# Mutating an antibody Fv against 8-oxo-dGTP diphosphatase

The target is 8-oxo-dGTP diphosphatase from Bacteroidota.

Target sequence: MIKVICAIIIYKNKILVTQRGVKMKLPLKWEFPGGKLKENESEIECIKREIKEELNIEIEVLRSLSNNIHDYGFFKINLIPFISTYVSGEITLFEHNDFKLLDKSELLNLDWAEADLPILEEFLKLEL

Starting heavy (HC) and light (LC) chains, each numbered sequentially: VH: EVTLKESGPALVKPTQTLTLTCTFSGFSLSNPNVSAGWIRQPPGKALEWLANIDAYNQKYYNPSLKNRLTISKDTSKNQVVLTMTNMDPVDTATYYCARAVGGTFFVWGQGTMVTVSS VL: DIQMTQSPSSLSASVGDRVTITCLASEDIKGDLAWYQQKPGKAPKLLIYAADELLSGVPSRFSGSGSGTDYTLTISSLQPEDFATYYCQQDYTVYPTFGGGTKVEIK

All structures here, and all verdicts on whether binding rises, falls or holds, are computed rather than measured.

## LC Lys30→Asn, Asp52→Glu, Asp91→Gln

Q: What follows from changing a charged residue in each LC loop?

A: Predicted binding is reduced. Salt bridges to target Glu95, Lys36 and Lys25, respectively, disappear. New hydrogen bonds and a bridge from LC Asp32 to target Lys36 apparently cannot compensate.

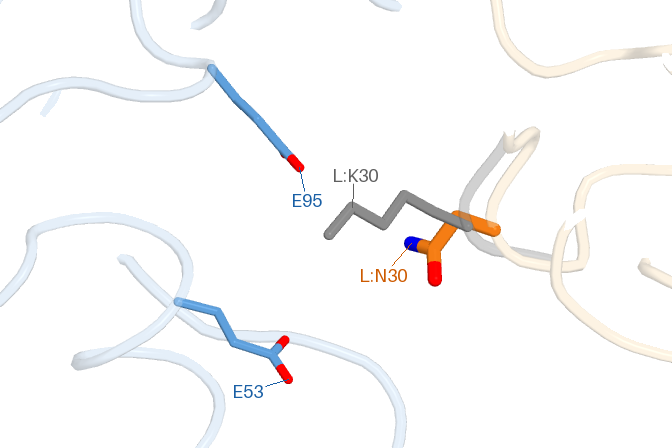
LC Lys30→Asn, old side chain gray and new orange, with target Glu53 and Glu95 in blue. Each close-up shows one of several predicted models, with close polar atoms joined by dashes; the discussion ignores those that don't recur across predictions.

## HC Tyr56→Phe; LC Glu53→Ser, Thr93→Pro

Q: How does this mutant compare with the start?

A: It is predicted to bind far worse. The original residues hydrogen-bond to target Glu114 and touch target Ile2 and Lys23, respectively. Phenylalanine lacks the bonding hydroxyl, but the mutant cannot be placed reliably, so the cause is uncertain.

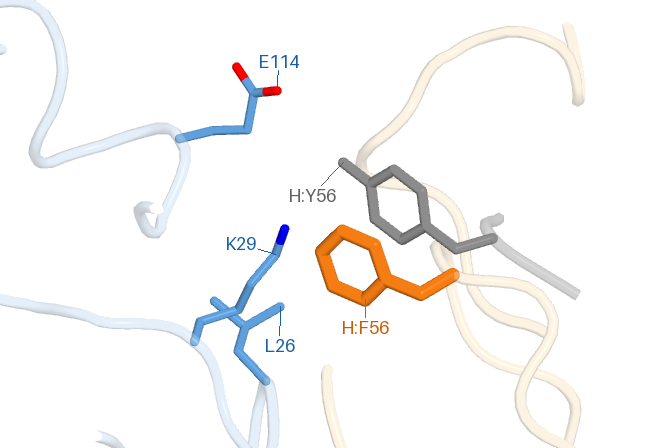
HC Tyr56→Phe with target Leu26, Lys29 and Glu114.

## HC Asn33→Tyr, Gly102→Leu

Q: What does added bulk in CDR-H1 and CDR-H3 do?

A: Predicted binding is improved. Both original residues only graze the target. Tyrosine now hydrogen-bonds to target His70 and Glu114, while leucine nestles against target Leu26, Tyr72 and Phe75, plausibly burying hydrophobic surface. This becomes the working design.

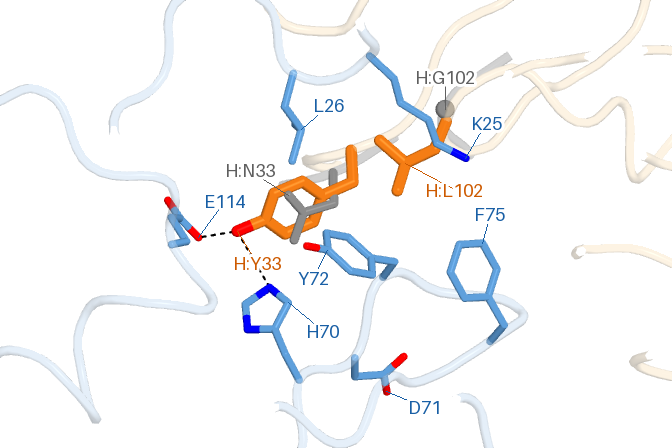
HC Asn33→Tyr and Gly102→Leu with target Leu26, His70, Tyr72, Phe75 and Glu114.

## HC Phe106→Tyr; LC Gly31→Ser, Asp32→Ile

Q: What comes of adding hydroxyls and removing a CDR-L1 acid?

A: The combination is computed to be highly unfavorable. LC Ile32 cannot keep the salt bridge to target Lys25. HC position 106 loses target Phe75, while HC Arg99 and Val107 lose target Phe74.

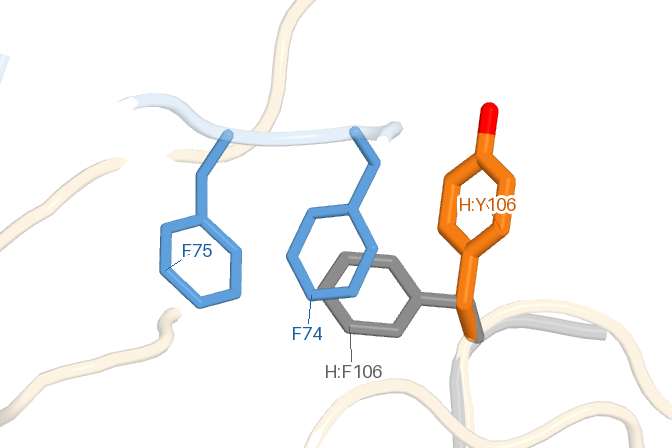
HC Phe106→Tyr with target Phe74 and Phe75.

## LC Asp32→Glu, Asp91→Phe, Tyr92→Asp

Q: Can acid and aromatic trade places in CDR-L3 while a CDR-L1 acid lengthens?

A: Predicted binding is sharply reduced. LC Glu32 still pairs with target Lys25, but LC Phe91 offers that lysine only packing in place of charge. LC position 92 also loses its hydrogen bond to target Glu95.

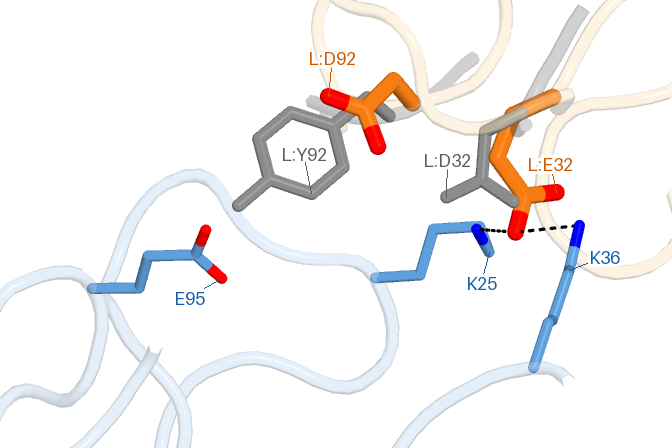
LC Tyr92→Asp and Asp32→Glu with target Lys25, Lys36 and Glu95.

## HC Tyr60→Thr; LC Tyr92→Ile, Tyr95→Ala

Q: Do these CDR-H2 and CDR-L3 tyrosines matter?

A: Predicted binding is essentially unchanged, and the working design keeps them. LC position 92 exchanges its hydrogen bond to target Glu95 for a backbone bond to target Lys25. LC Ala95 loses target Lys23, perhaps offset by LC Lys30 pairing with target Glu50.

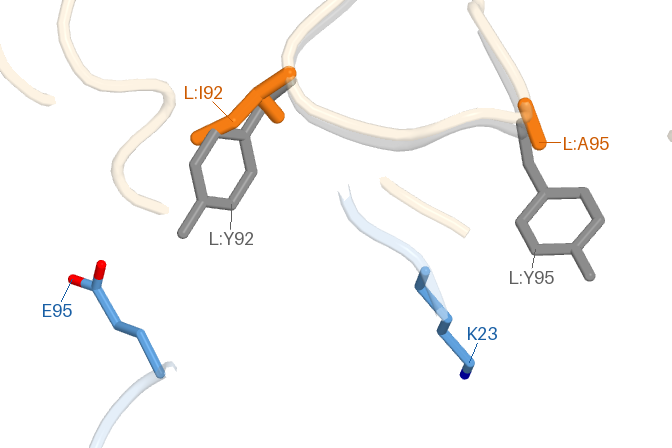
LC Tyr92→Ile and Tyr95→Ala with target Lys23 and Glu95.

## HC Thr104→Ile, Phe106→Asp; LC Asp91→Ser

Q: What happens when both CDR3 loops change?

A: The mutant is predicted to bind better and is carried forward. HC Ile104 reaches target Phe74, which threonine did not; HC Asp106 keeps touching that ring, and LC Leu46, Tyr49 and Leu55 join in. Enclosing it may outweigh losing the LC Asp91 bridge to target Lys25 and the HC Tyr33 bonds to target His70 and Glu114.

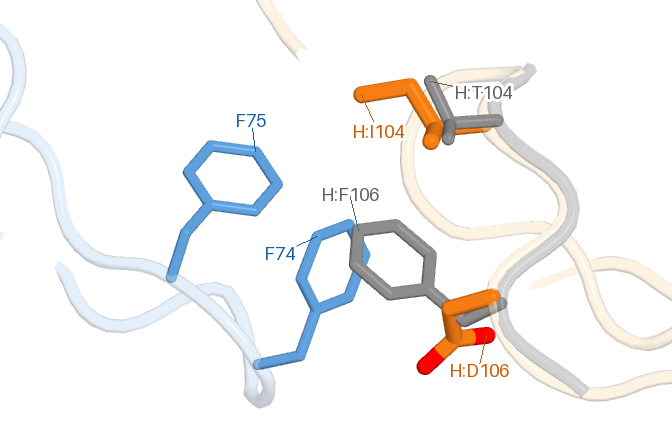
HC Phe106→Asp and Thr104→Ile with target Phe74 and Phe75.

## HC Leu102→Val, Ile104→Arg; LC Tyr49→Phe

Q: How does a positive charge in CDR-H3 fare alongside two conservative mutations?

A: Together they are predicted to destabilize the complex greatly. HC Arg104 still touches target Phe74 but sits near target Lys25, suggesting repulsion. The shorter HC Val102 loses target Leu26, while LC Phe49 preserves tyrosine's contacts.

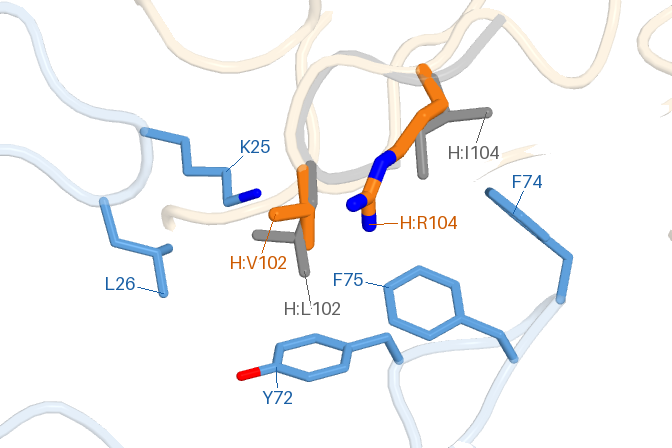
HC Leu102→Val and Ile104→Arg with target Lys25, Leu26 and Phe74.

## HC Tyr60→Ile; LC Lys30→Tyr, Ala50→Asp

Q: What if the LC loops become more negative?

A: Predicted binding is greatly reduced. LC Asp50 adds a salt bridge to target Lys36, but LC Tyr30 forfeits one to target Glu95, possibly the more valuable pair. HC position 60 gives up only a glancing contact.

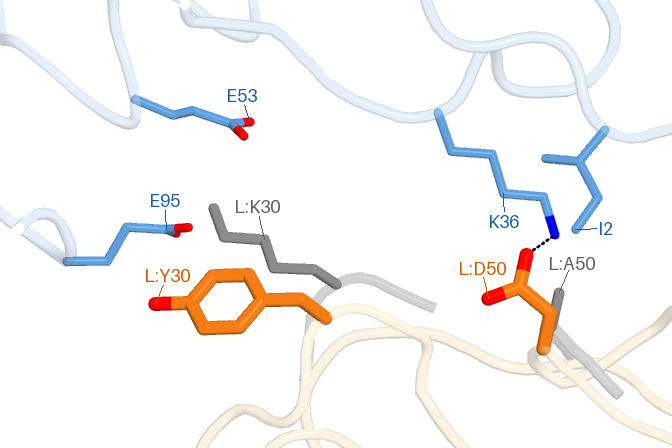
LC Ala50→Asp and Lys30→Tyr with target Lys36 and Glu95.

## HC Tyr33→Gln, Leu102→Trp; LC Ala50→Leu

Q: What if CDR-H1 loses an aromatic while CDR-H3 gains one?

A: The mutant is predicted to bind worse. HC Gln33 hydrogen-bonds to target His70 but lacks tyrosine's packing against target Tyr72. HC Trp102 gains target Lys25 and Ile77 while losing Leu26, so fit may matter more than size. LC Leu50 keeps its backbone bond to target Lys36.

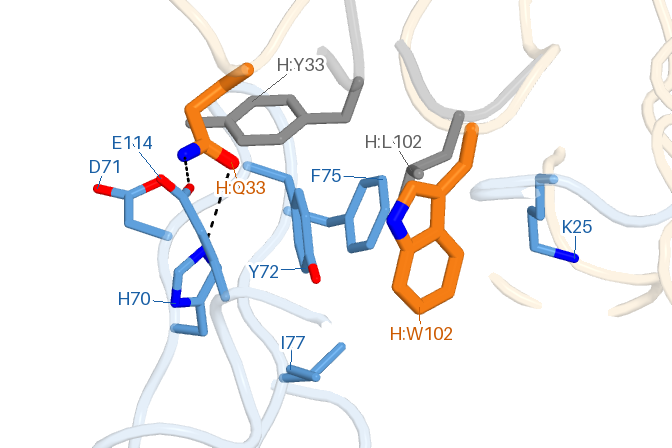
HC Leu102→Trp and Tyr33→Gln with target His70, Tyr72 and Ile77.

## LC Tyr49→Ala, Asp52→Phe, Ser91→Met

Q: Do nonpolar residues suit these framework and loop sites?

A: They are computed to be very unfavorable together. LC Ala49 loses nearly all of tyrosine's packing against target Ile2, Phe74 and Phe75, and LC Phe52 drops the salt bridge to target Lys36. LC Met91, like serine, merely brushes target Lys25.

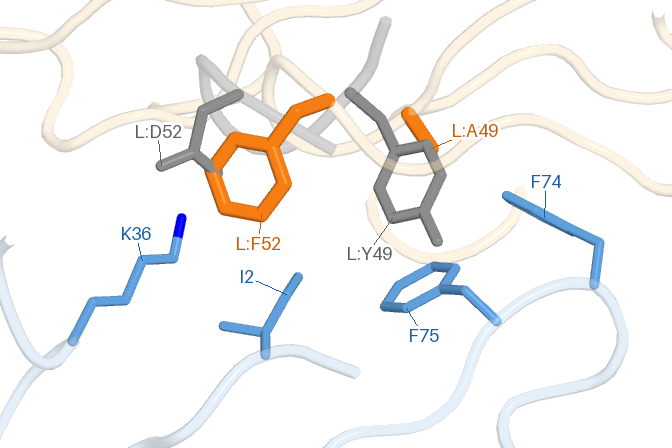
LC Tyr49→Ala and Asp52→Phe with target Ile2, Lys36, Phe74 and Phe75.

## HC Tyr60→Trp; LC Thr93→Ser

Q: What do a larger CDR-H2 ring and a smaller CDR-L3 alcohol do?

A: Predicted binding is about the same, so neither is kept. HC Trp60, like tyrosine, skims target Pro27. LC Ser93 turns a faint contact into a hydrogen bond with the target Lys23 backbone, without evident benefit.

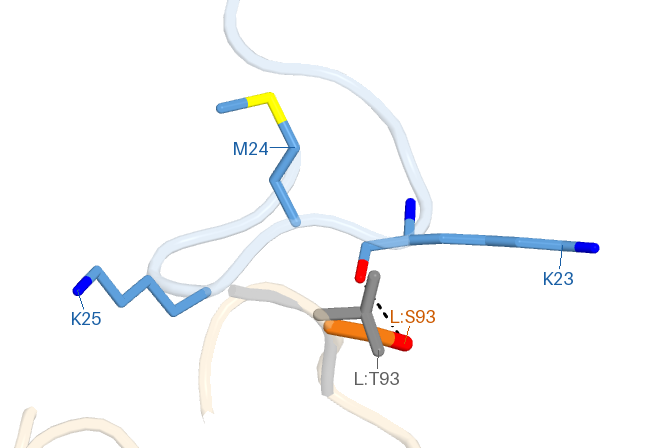
LC Thr93→Ser with target Lys23, Met24 and Lys25.

## LC Tyr49→Leu, Thr93→Met, Tyr95→Arg

Q: Can leucine replace the framework tyrosine while CDR-L3 changes?

A: The set is computed to be roughly neutral, and the working design stands. LC Leu49 loses target Ile2 but, unlike alanine, holds Phe74 and Phe75, suggesting that hydrophobic bulk suffices. LC Met93 settles against target Lys23, while LC Arg95 finds no lasting partner.

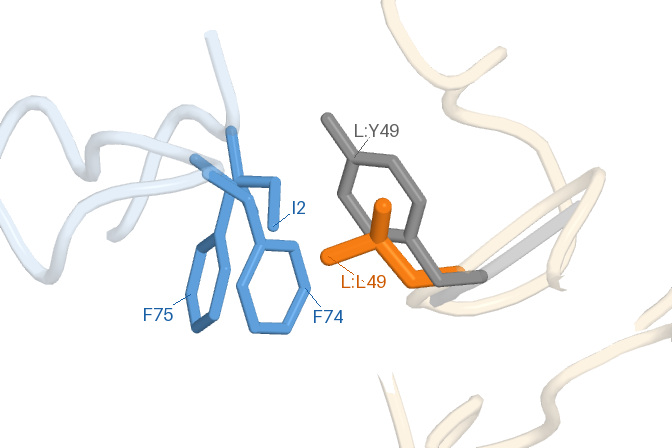
LC Tyr49→Leu with target Ile2, Phe74 and Phe75.

## HC Leu102→Asp; LC Lys30→Arg, Tyr92→Met

Q: How does a mutant with another CDR-H3 acid fare?

A: Predicted binding is reduced. HC Asp102 gains a salt bridge to target Lys25 but loses target Leu26 and Tyr72; burying charge beside target Phe75 may also be costly. LC Arg30 preserves the bridge to target Glu95, and LC position 92 remains peripheral.

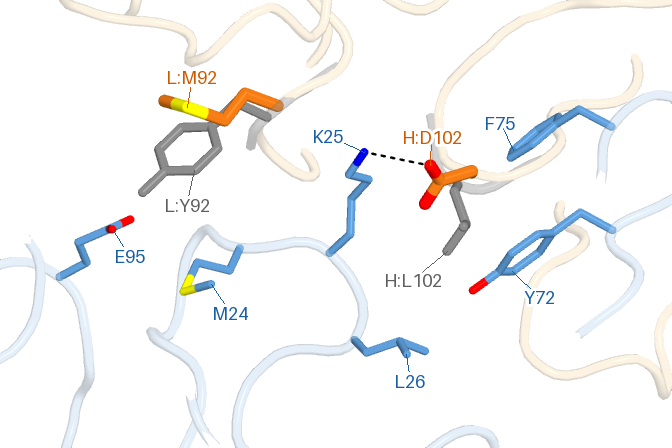
HC Leu102→Asp and LC Tyr92→Met with target Lys25, Leu26, Tyr72 and Phe75.

## HC Val101→Thr; LC Gly31→Asp

Q: What does extra polarity in CDR-H3 and CDR-L1 do?

A: The pair is predicted to stabilize the complex and joins the working design. Threonine, shaped like valine, retains target Tyr72 and Phe74. Aspartate reaches target Lys36 where glycine had no stable contact, perhaps aided by opposite charge. HC Tyr33 also gains target Leu26 and His70.

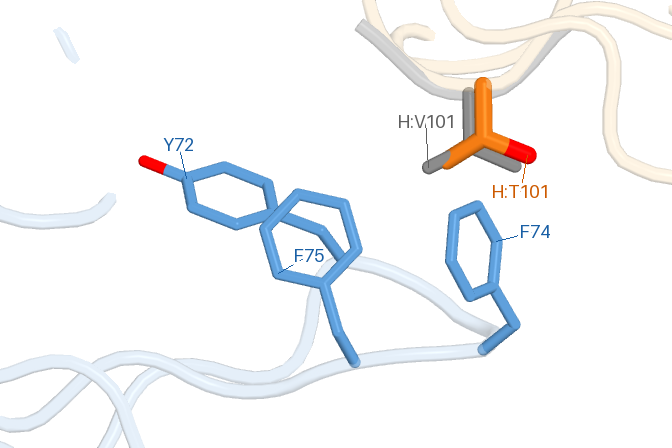
HC Val101→Thr with target Tyr72, Phe74 and Phe75.

## HC Ser30→Thr, Gly103→Phe; LC Val94→Ile

Q: Is there room for three larger loop residues?

A: The mutations are computed to be favorable together and are kept. HC Phe103 adds packing against target Lys25. LC Ile94 retains valine's backbone bond to target Lys23 and adds Pro27. HC position 30 still makes no lasting contact, so the other two likely matter more.

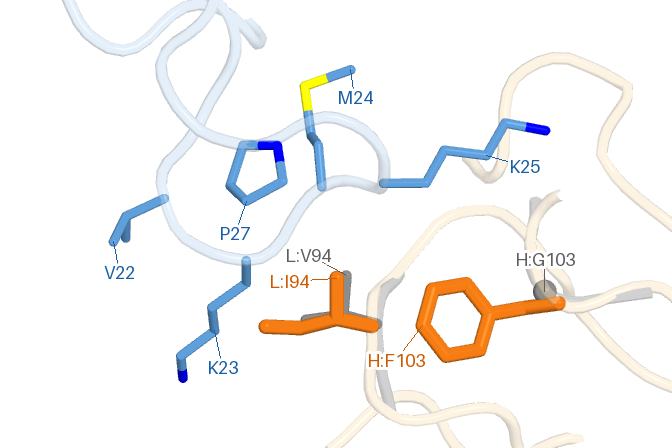
LC Val94→Ile and HC Gly103→Phe with target Lys23, Lys25 and Pro27.

## HC Tyr33→Asn, Asp106→Phe

Q: What happens when these two starting residues return?

A: The mutant is predicted to bind much worse. HC Asn33 touches target Tyr72 and Gly73 but loses Leu26, His70 and Glu114. HC Phe106 regains target Phe75, yet HC Thr101 and Ile104 lose target Phe74, suggesting that the ring rearranges the loop's packing.

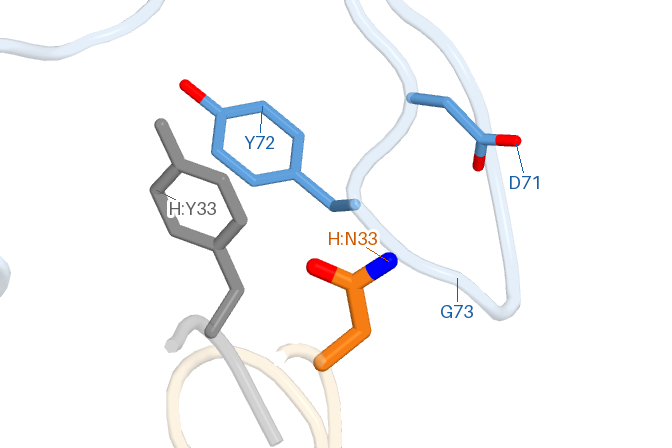
HC Tyr33→Asn, with the old binder overlaid on the new pose, beside target Asp71, Tyr72 and Gly73.

## What this target wants from a binder

The best design is the mutant completed by HC Ser30→Thr, HC Gly103→Phe and LC Val94→Ile. It also carries HC Tyr33, Thr101, Leu102, Ile104 and Asp106, plus LC Asp31 and Ser91. Its interface is confidently modelled, and it is predicted to bind far better than the start.

Final sequences: VH: EVTLKESGPALVKPTQTLTLTCTFSGFSLTNPYVSAGWIRQPPGKALEWLANIDAYNQKYYNPSLKNRLTISKDTSKNQVVLTMTNMDPVDTATYYCARATLFIFDVWGQGTMVTVSS VL: DIQMTQSPSSLSASVGDRVTITCLASEDIKDDLAWYQQKPGKAPKLLIYAADELLSGVPSRFSGSGSGTDYTLTISSLQPEDFATYYCQQSYTIYPTFGGGTKVEIK

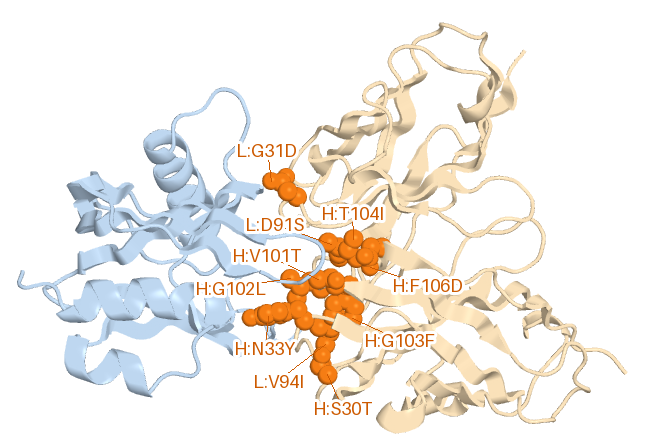
The final complex, target pale blue and binder pale orange, with mutated side chains as orange spheres.

Because mutations came in groups, individual roles are inferred. The predictions favor hydrophobic cover for target Leu26, Tyr72, Phe74 and Phe75: aliphatic residues at HC 102 and 104, a compact branched one at HC 101, and bulk at LC 49. Tyrosine at HC 33 combines packing with hydrogen bonds to target His70 and Glu114. HC Phe103 and LC Ile94 extend the packing to target Lys23, Lys25 and Pro27.

Around this patch, the predictions favor complementary charge: a basic residue at LC 30 for the target glutamates, including Glu95, and acids at LC 31 for target Lys38, LC 32 for target Lys25, and LC 52 and 53 for target Lys36.

They disfavor mutants that remove the ring at HC 33, cut LC 49 down to alanine, neutralize LC 30, 32 or 52, or place aspartate at HC 102 or arginine at HC 104.